A binder for this site on sarcosine oxidase subunit gamma, from Phyllobacteriaceae, faces a chemically mixed surface. Strands and loops set glycines, prolines and leucines beside histidines, serines and charged groups, and the problem is to cover the nonpolar parts without burying polar atoms that have no partner. Every structure and outcome here is a computed prediction, untested by experiment.

The target, possibly a single domain of the protein, is: MAEQLTPVSPLAAVSPLGGHTSGHDGTTLAEVTGLALVSLAVSAGSEKAFAAAIRKAWKIEVPPPGMSATAGNIRLIWTAPGQYHLLMVEPQGDPLSPAMKAVSGTAWLTDQSDSHAMLRLQGPRAREALERICPLDLHPGSFAVDAAARTGMEHLGVLLIREEADRYLLLSARSSAHSFLQAVETSLDNTA

The starting design, a 92-residue minibinder, is: SVVFETEVEVDGKPVRVRVEVELLPGLSEDEPPFLTAKVEVIGEEPLRFAVYFAADEDDIFILLRFLDDDGKPTPELIVIPVPPEIVEEAKQ

Modelled complex:
């Protein structure tokens, strides 16, 4: 019998899916918590200054289109021309402060940590599950480790990141978190 | 969704592609809807592309990267600007 109601708790504000975990034949699907997300809109004409700021702050190059780059506890994700998302694992305090210190004057920042539902799909069936509902070619030669793309899954907007060979991070709107989970979980359950 | 065809140059050769553009909801209530694309090669030989989609409401570039002979992604980025009329039609 499915649960009829789940009370909204303090953890629901950072965990809209209650910490959901499920699996299928050694592949797991789980809600991800403890991540902060900041969207970055690079100011017109500030592209070189932004790149210099990123190199100074995190010692990485700004990723090219379709890629992300990692350093320490951060992943900088290209999402559109002049648009990036900065993902931070278990940030110390306010995640906006370190990002603002790094890129102020070169980009506009928005804290998006409470605006998304985040899922991690990991295991031998992960690619198959995604390919059933996503139009991207996820062959490893086409979608390399650290590749990132905005795409659709069952008409939901999804940011898909390949973290490792068989591990994917998926982000979609918090307002559709349950539909998002159901779409991915149903596809995983339908893998051979 | 809205479909168009165009031609790109891959390794000095013309390759015809069919592009299907779709408007999707934003990644949060604070982020605008975005356009995404599915790219298919028209012909007998499948080429592998990673489609890295860069869209705002007014300008869309479909970004493609293909495999070289060793099966590795090339550093070359093939850019397909989406015709403005297709952008407008997809937004409807």
């Amino acid at each position: 019998m499915a649960e009829q109601l789940t009370p909204v708790s303090p953890l629901a504000a950072v965990s809209p899916l209650g910490g959901h975990t499920s699996g299928h034949d050694g592949t797991t699907l789980a809600e991800v918590t403890g991540l902060a997300l900041v969207s970055l809109a690079v100011s017109a004409g500030s592209e070189k200054a932004f790149a210099a700021a990123i190199r100074k702050a995190w010692k990485i190059e700004v990723p090219p289109p379709g890629m992300s780059a990692t350093a320490g506890n951060i992943r900088l994700i290209w999402t559109a021309p002049g648009q990036y998302h900065l993902l931070m694992v278990e940030p110390q305090g306010d995640p906006l402060s370190p990002a603002m210190k790094a890129v102020s004057g070169t980009a506009w920042l928005t804290d998006q940590s409470d605006s998304h539902a985040m899922l991690r799909l990991q295991g031998p069936r992960a690619r198959e599950a995604l390919e059933r509902i996503c139009p991207l070619d996820l062959h490893p030669g086409s979608f390399a480790v650290d590749a990132a793309a905005r795409t659709g899954m069952e008409h939901l907007g999804v940011l898909l990141i390949r973290e490792e060979a068989d591990r994917y991070l998926l982000l979609s709107a918090r307002s559709s978190a349950h539909s998002f989970l159901q779409a991915v979980e149903t596809s995983l359950d339908n893998t051979a | 969704s809205v479909v168009f065809e165009t031609e790109v140059e891959v390794d000095g050769k013309p390759v015809r592609v069919r592009v299907e553009v779709e408007l999707l909801p934003g990644l949060s209530e604070d982020e605008p809807p975005f356009l995404t694309a599915k790219v298919e090669v028209i012909g007998e030989e499948p080429l592998r592309f990673a489609v890295y989609f860069a869209a705002d409401e007014d300008d869309i570039f479909i970004l493609l990267r293909f495999l070289d002979d060793d099966g590795k992604p090339t550093p070359e980025l093939i850019v397909i600007p989406v015709p403005p009329e297709i952008v407008e039609e997809a937004k409807q």

Each candidate makes one swap in the reference, meaning the best design so far, which at first is the starting design.

Next to the reference, the Phe34Leu candidate is predicted to bind the target far worse. From the binder's third strand, Phe34 lies against the target's Arg150 and Gly157; with leucine, the binder cannot be placed reliably. A flat ring suits the exposed backbone of a glycine and the long side chain of an arginine, and a smaller, branched group probably cannot cover both.

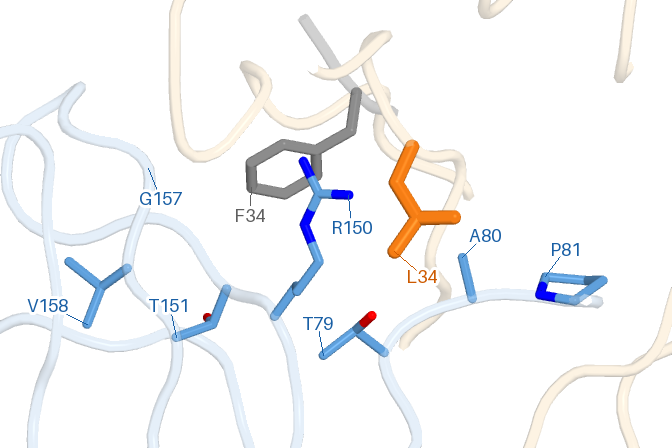
Phe34Leu near the target's Arg150, Thr151 and Gly157, with the old side chain gray, the new one orange and target residues blue. The close-ups each come from a single predicted structure, whose polar contacts are dashed; the text goes by what most predictions agree on, which may be fewer bonds.

My read on Phe34Gln is a probable large loss in predicted affinity. Again the contacts with Arg150 and Gly157 give way to an uncertain placement. Since a nonpolar and a polar replacement both do badly, the ring's size and shape seem to matter, and Phe34 stays.

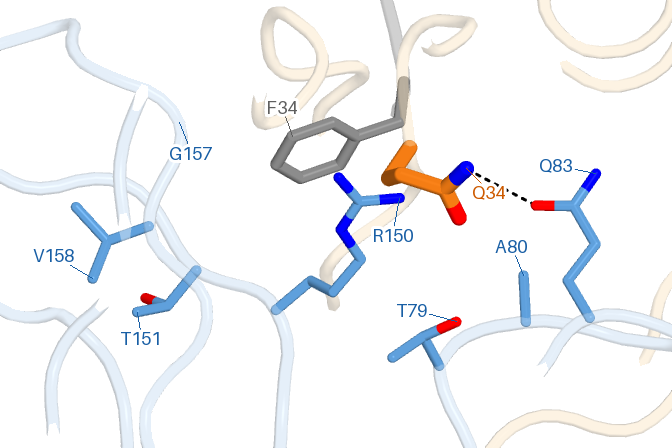
Phe34Gln near the target's Arg150, Thr151 and Gly157.

Following Leu24Ile, the binder is expected to hold the target less tightly. Leu24, on the second strand, nestles against the target's Thr151, Gly152, His155 and Gly157, whereas the isoleucine version finds no dependable docking arrangement. The two side chains are isomers, so branching closer to the backbone probably spoils a close fit.

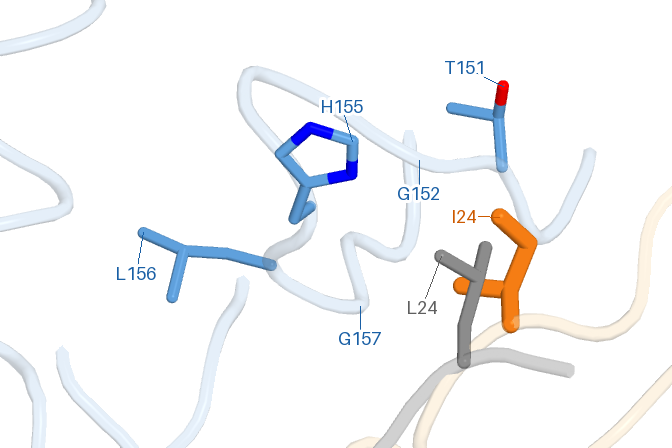
Leu24Ile with the target's Thr151, Gly152, His155 and Gly157.

Under Thr36Ala, computed affinity moves upward. Both side chains at this third-strand position only graze the target's Arg150 and Thr151. Elsewhere, the binder's Tyr52 leaves the target's Gly66, and its Ala54 leaves Pro81. The contacts do not explain the gain, though a smaller residue may let the strand settle more comfortably. This candidate becomes the reference.

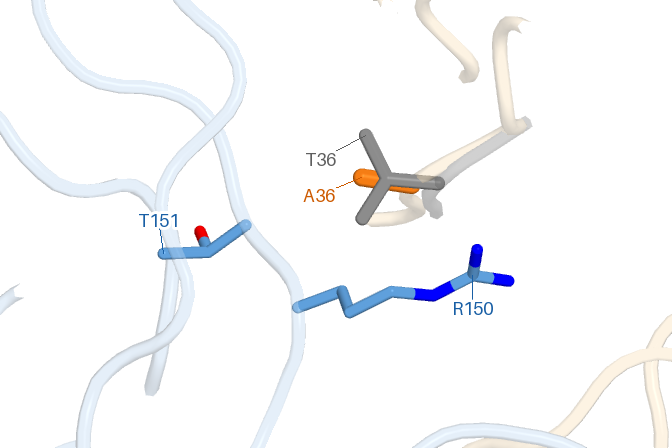
Thr36Ala beside the target's Arg150 and Thr151.

Arg65Tyr renders the modelled binder about as sticky toward the target as before. Neither residue at this fifth-strand position keeps a lasting hold on the target, which may be why trading a charge for a ring matters little. The binder's Tyr52 regains the target's Gly66, but the swap is not kept.

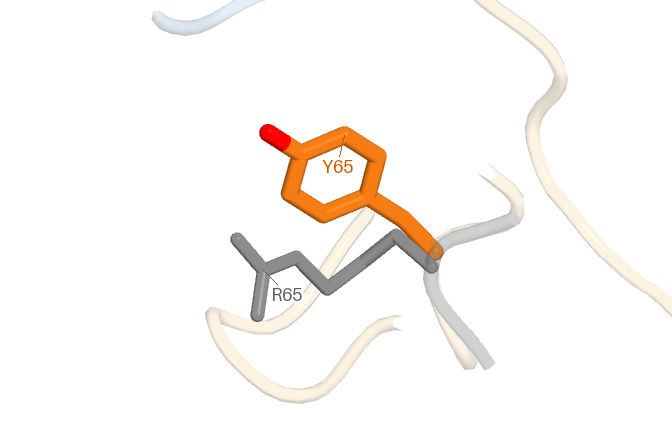
Arg65Tyr, with no target residue close enough to draw.

Compared with the reference, the Lys38Tyr candidate is predicted to bind better. Lysine at this third-strand position rests only on the target's Pro135. Tyrosine covers both Pro135 and Leu136 and makes hydrogen bonds to Thr151 and the backbone of Gly152. A ring for the nonpolar patch, tipped with a hydroxyl for the polar atoms beside it, plausibly accounts for the gain. Tyr38 joins Ala36 in the reference.

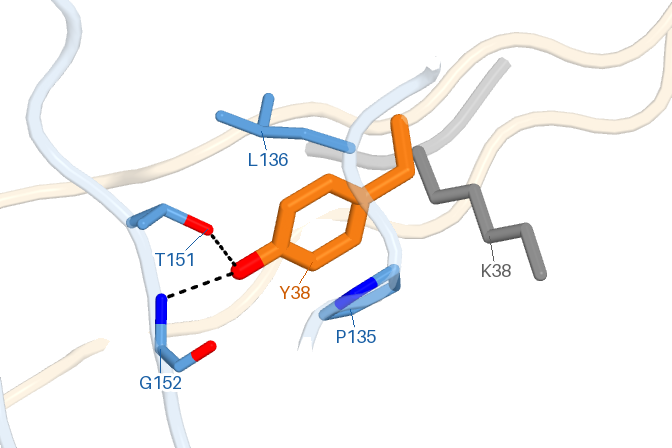
Lys38Tyr with the target's Pro135, Leu136, Thr151 and Gly152.

Asp59Gly looks like a loss in predicted affinity. This binder loop position has no persistent target contact in either form, yet the binder's Phe34 loses a contact that it makes with the target's Thr151 in the reference. Glycine may loosen the loop and so shift the sheet. Asp59 remains.

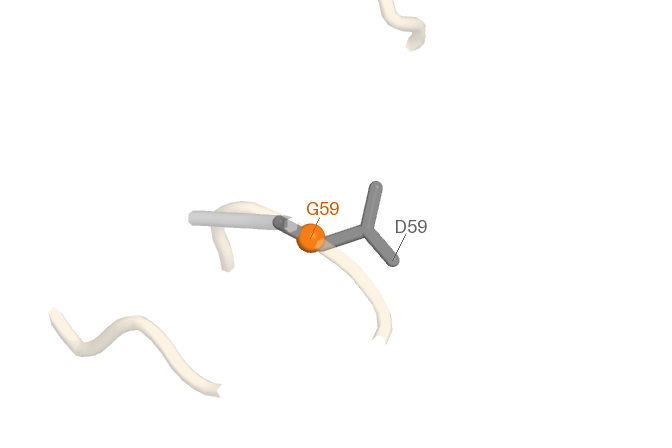
Asp59Gly, with no target residue near enough to show.

With Leu67Phe, the binder is expected to grip less tightly. Leu67, on the fifth strand, sits against the target's Ser142, while phenylalanine merely brushes Gly141. The target's Thr151 also loses its contact with the binder's Phe34 and its hydrogen bond to Tyr38. The larger ring seems to fit poorly by this loop and disturb the seating elsewhere, so leucine stays.

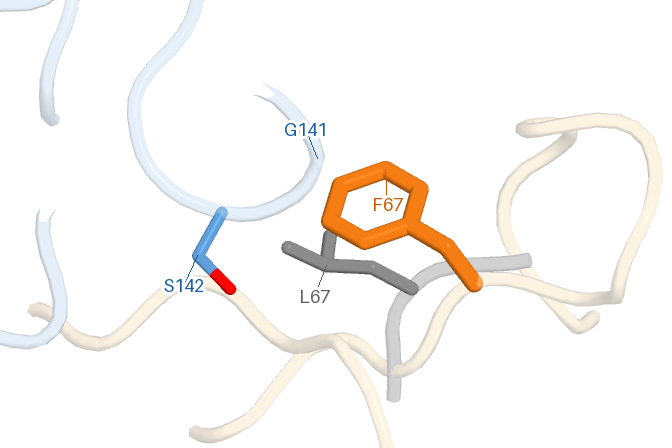
Leu67Phe beside the target's Gly141 and Ser142.

Under Arg65Tyr, now in the presence of Tyr38, computed affinity hardly moves. Unlike arginine, tyrosine reaches the target's Pro65, but the binder's Tyr52 shifts from that proline to Gly66. The binder's Arg48 gains a hydrogen bond to Ser142 and its Lys72 meets Met67, while Phe34 parts from Thr151. These changes appear to cancel, and the reference stands.

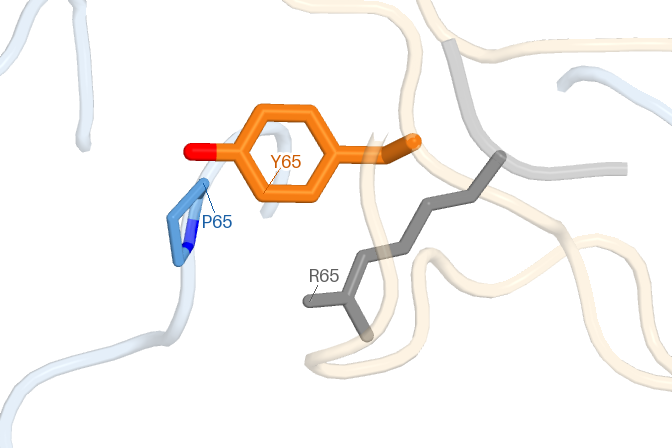
Arg65Tyr next to the target's Pro65.

Glu22Leu leaves the modelled binder much less sticky, and it is discarded. Glu22, on the second strand, only skims the target's Gly152 and His155 in the reference, although it hydrogen-bonds to His155 in the starting design. With leucine, no trustworthy complex emerges. Such light contact hardly explains the size of the loss; this edge may need a polar group, or glutamate may support the binder's own fold.

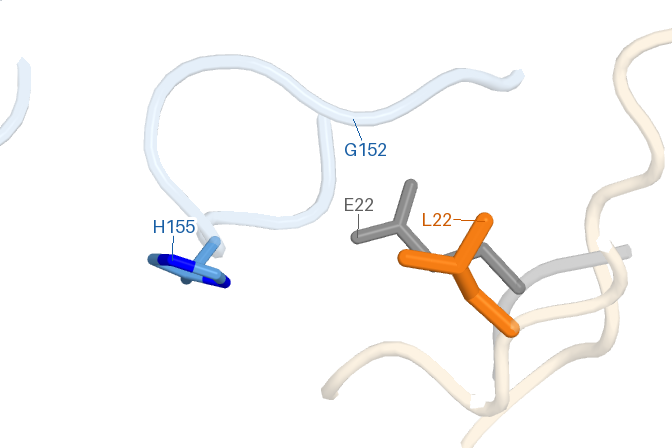
Glu22Leu near the target's Gly152 and His155.

Against the reference, the Gly26Glu candidate is predicted to bind far worse. Either residue in this binder loop only just reaches the target's Ala173, but other positions suffer: the binder's Leu27 loses Leu159, Ser28 loses Ser115 and Phe34 loses Thr151. Glycine permits backbone angles that strain other residues, and the loop may need them to present its side chains. Gly26 is retained.

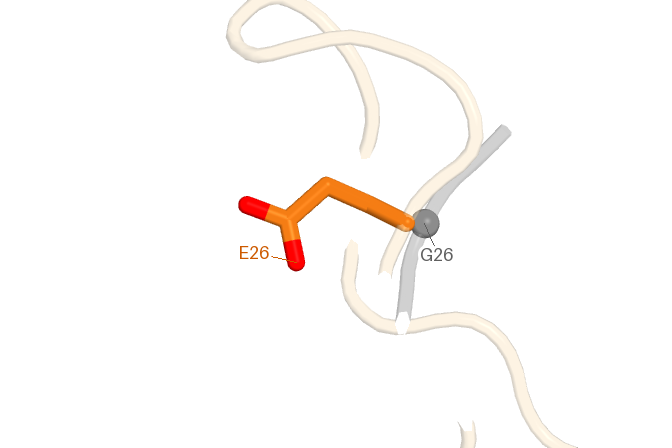
Gly26Glu, with no target residue within drawing distance.

My read on Lys91Ala is a likely drop in computed affinity. The position lies in the binder's C-terminal helix, and neither residue engages the target consistently. The contacts offer no explanation, and the swap is left behind.

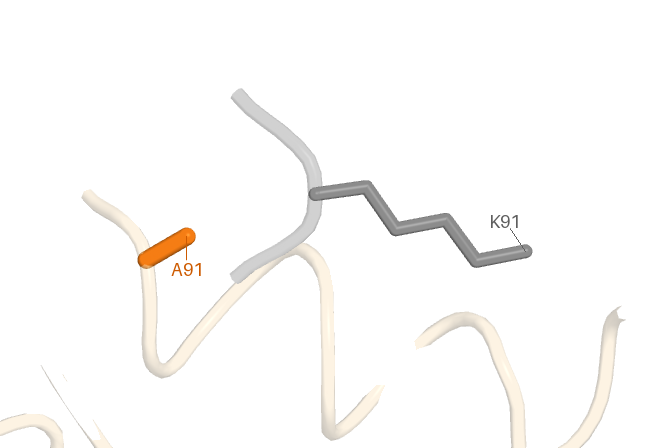
Lys91Ala, with the old binder laid onto the new pose and no target residue close enough to draw.

Following Tyr52Glu, the binder is expected to hold the target more tightly. Glutamate on the fourth strand keeps tyrosine's contact with the target's Pro65 and adds Trp78. The binder's Arg48 now lies against Gly141 and hydrogen-bonds to Ser142, and its Pro73 meets Pro64. Glutamate forms no salt bridge with the target, so the benefit may come from a slimmer side chain letting this flank close. Glu52 enters the reference.

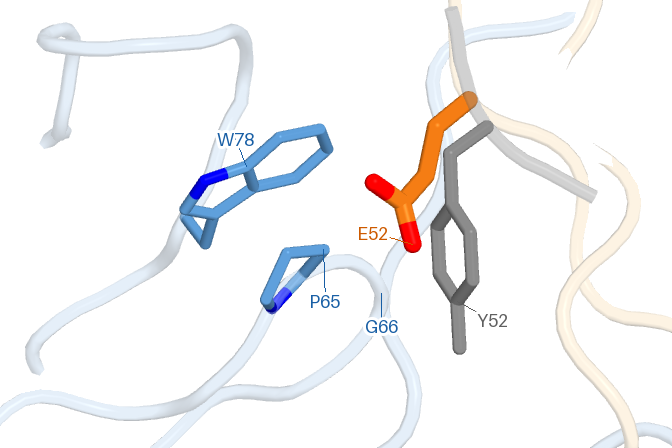
Tyr52Glu with the target's Pro65, Gly66 and Trp78.

Under Ala37Gly, predicted affinity rises. Neither residue has a stable target contact, so the cause is unclear. Lying between Ala36 and Tyr38, the side chain probably faces away from the interface, and removing it may let the third strand flex. Gly37 is carried forward.

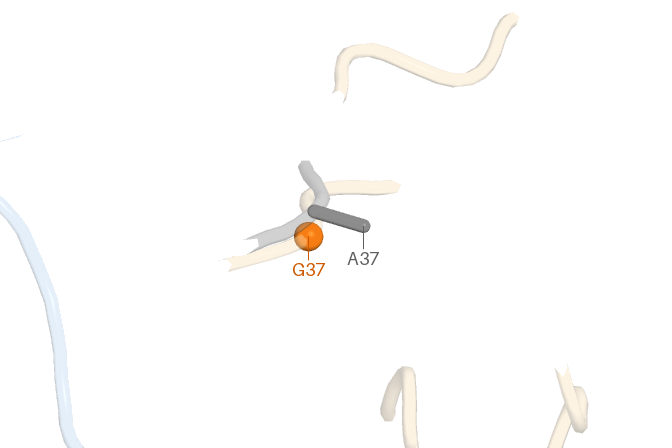
Ala37Gly, with no target residue close enough to show.

Glu52Tyr, a reversal made with Gly37 in place, renders the modelled binder far less sticky. Glutamate rests on the target's Pro65, but the restored tyrosine lands on Gly66. The binder's Glu22 gains a hydrogen bond to His155, Ala36 meets Thr151 and Ala54 meets Pro81, yet Tyr38 loses Leu136 and both its hydrogen bonds. The bulky ring apparently tilts the binder at the expense of more valuable contacts, so Glu52 stays.

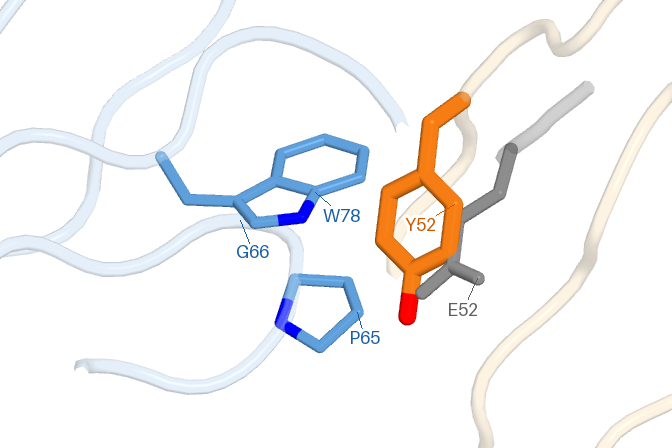
Glu52Tyr with the target's Pro65, Gly66 and Trp78.

Next to the reference, which now holds Glu52 and Gly37, the Arg65Tyr candidate is predicted to bind worse. Tyrosine presses on the target's Pro65, which arginine only grazes. The binder's Glu22 bonds to His155 and Glu52 reaches Trp78, but Arg48 leaves Gly141 and Pro73 slides from Pro64 to Gly66. A ring that was tolerated earlier may now displace a better-seated flank. Arginine is kept.

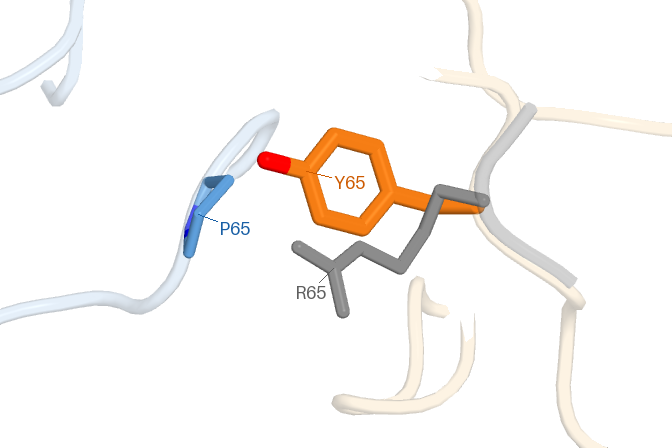
Arg65Tyr beside the target's Pro65.

Leu67Phe, tried in this newer reference, reads as a large loss in computed affinity. Leucine's contact with the target's Ser142 dwindles to a faint touch on Gly141 and Ser142, and the binder's Pro73 loses both Pro64 and Met67. As before, the ring seems to unseat other parts of the interface, and it is not adopted.

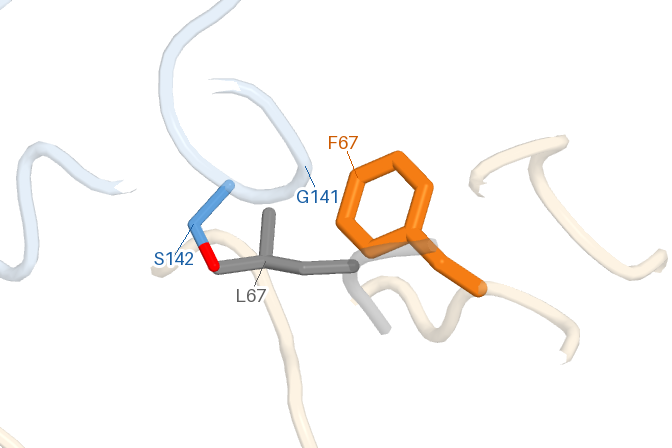
Leu67Phe near the target's Gly141 and Ser142, with the old binder laid onto the new pose.

The best design overall is Thr36Ala/Ala37Gly/Lys38Tyr/Tyr52Glu. It is predicted to bind far better than the starting design, through a confidently modelled interface.

Its sequence is: SVVFETEVEVDGKPVRVRVEVELLPGLSEDEPPFLAGYVEVIGEEPLRFAVEFAADEDDIFILLRFLDDDGKPTPELIVIPVPPEIVEEAKQ

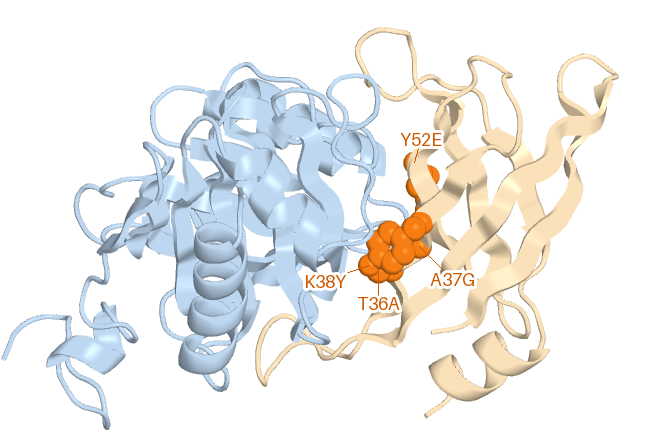
The final complex, with the target pale blue, the binder pale orange and the side chains that differ from the start as orange spheres.

For this target, the predictions favor close coverage of the stretch from Arg150 to Leu159. That calls for an aromatic ring at binder position 34 over Arg150 and Gly157, leucine at 24 against Thr151, Gly152 and His155, and tyrosine at 38 to cover Pro135 and Leu136 while hydrogen-bonding to Thr151 and Gly152. The binder's Leu27 lies along Arg150 and Gly157 to Leu159, with backbone hydrogen bonds to His116 and Ala173, while Ser28 bonds to Gln112 and Glu31 to His85; these three binder residues remain untested by swaps.

Around the flanking loops, the predictions prefer glutamate at binder position 52 beside the target's Pro65, and leucine at 67 beside Ser142, where the binder's Arg48 also bonds. They favor small residues at 36 and 37, and keeping Glu22, Gly26, Asp59 and Lys91 despite their slight or absent target contact. They argue against isoleucine at 24, leucine or glutamine at 34, and aromatic bulk at 52, 65 or 67, where a ring brings no benefit and can cost contacts elsewhere.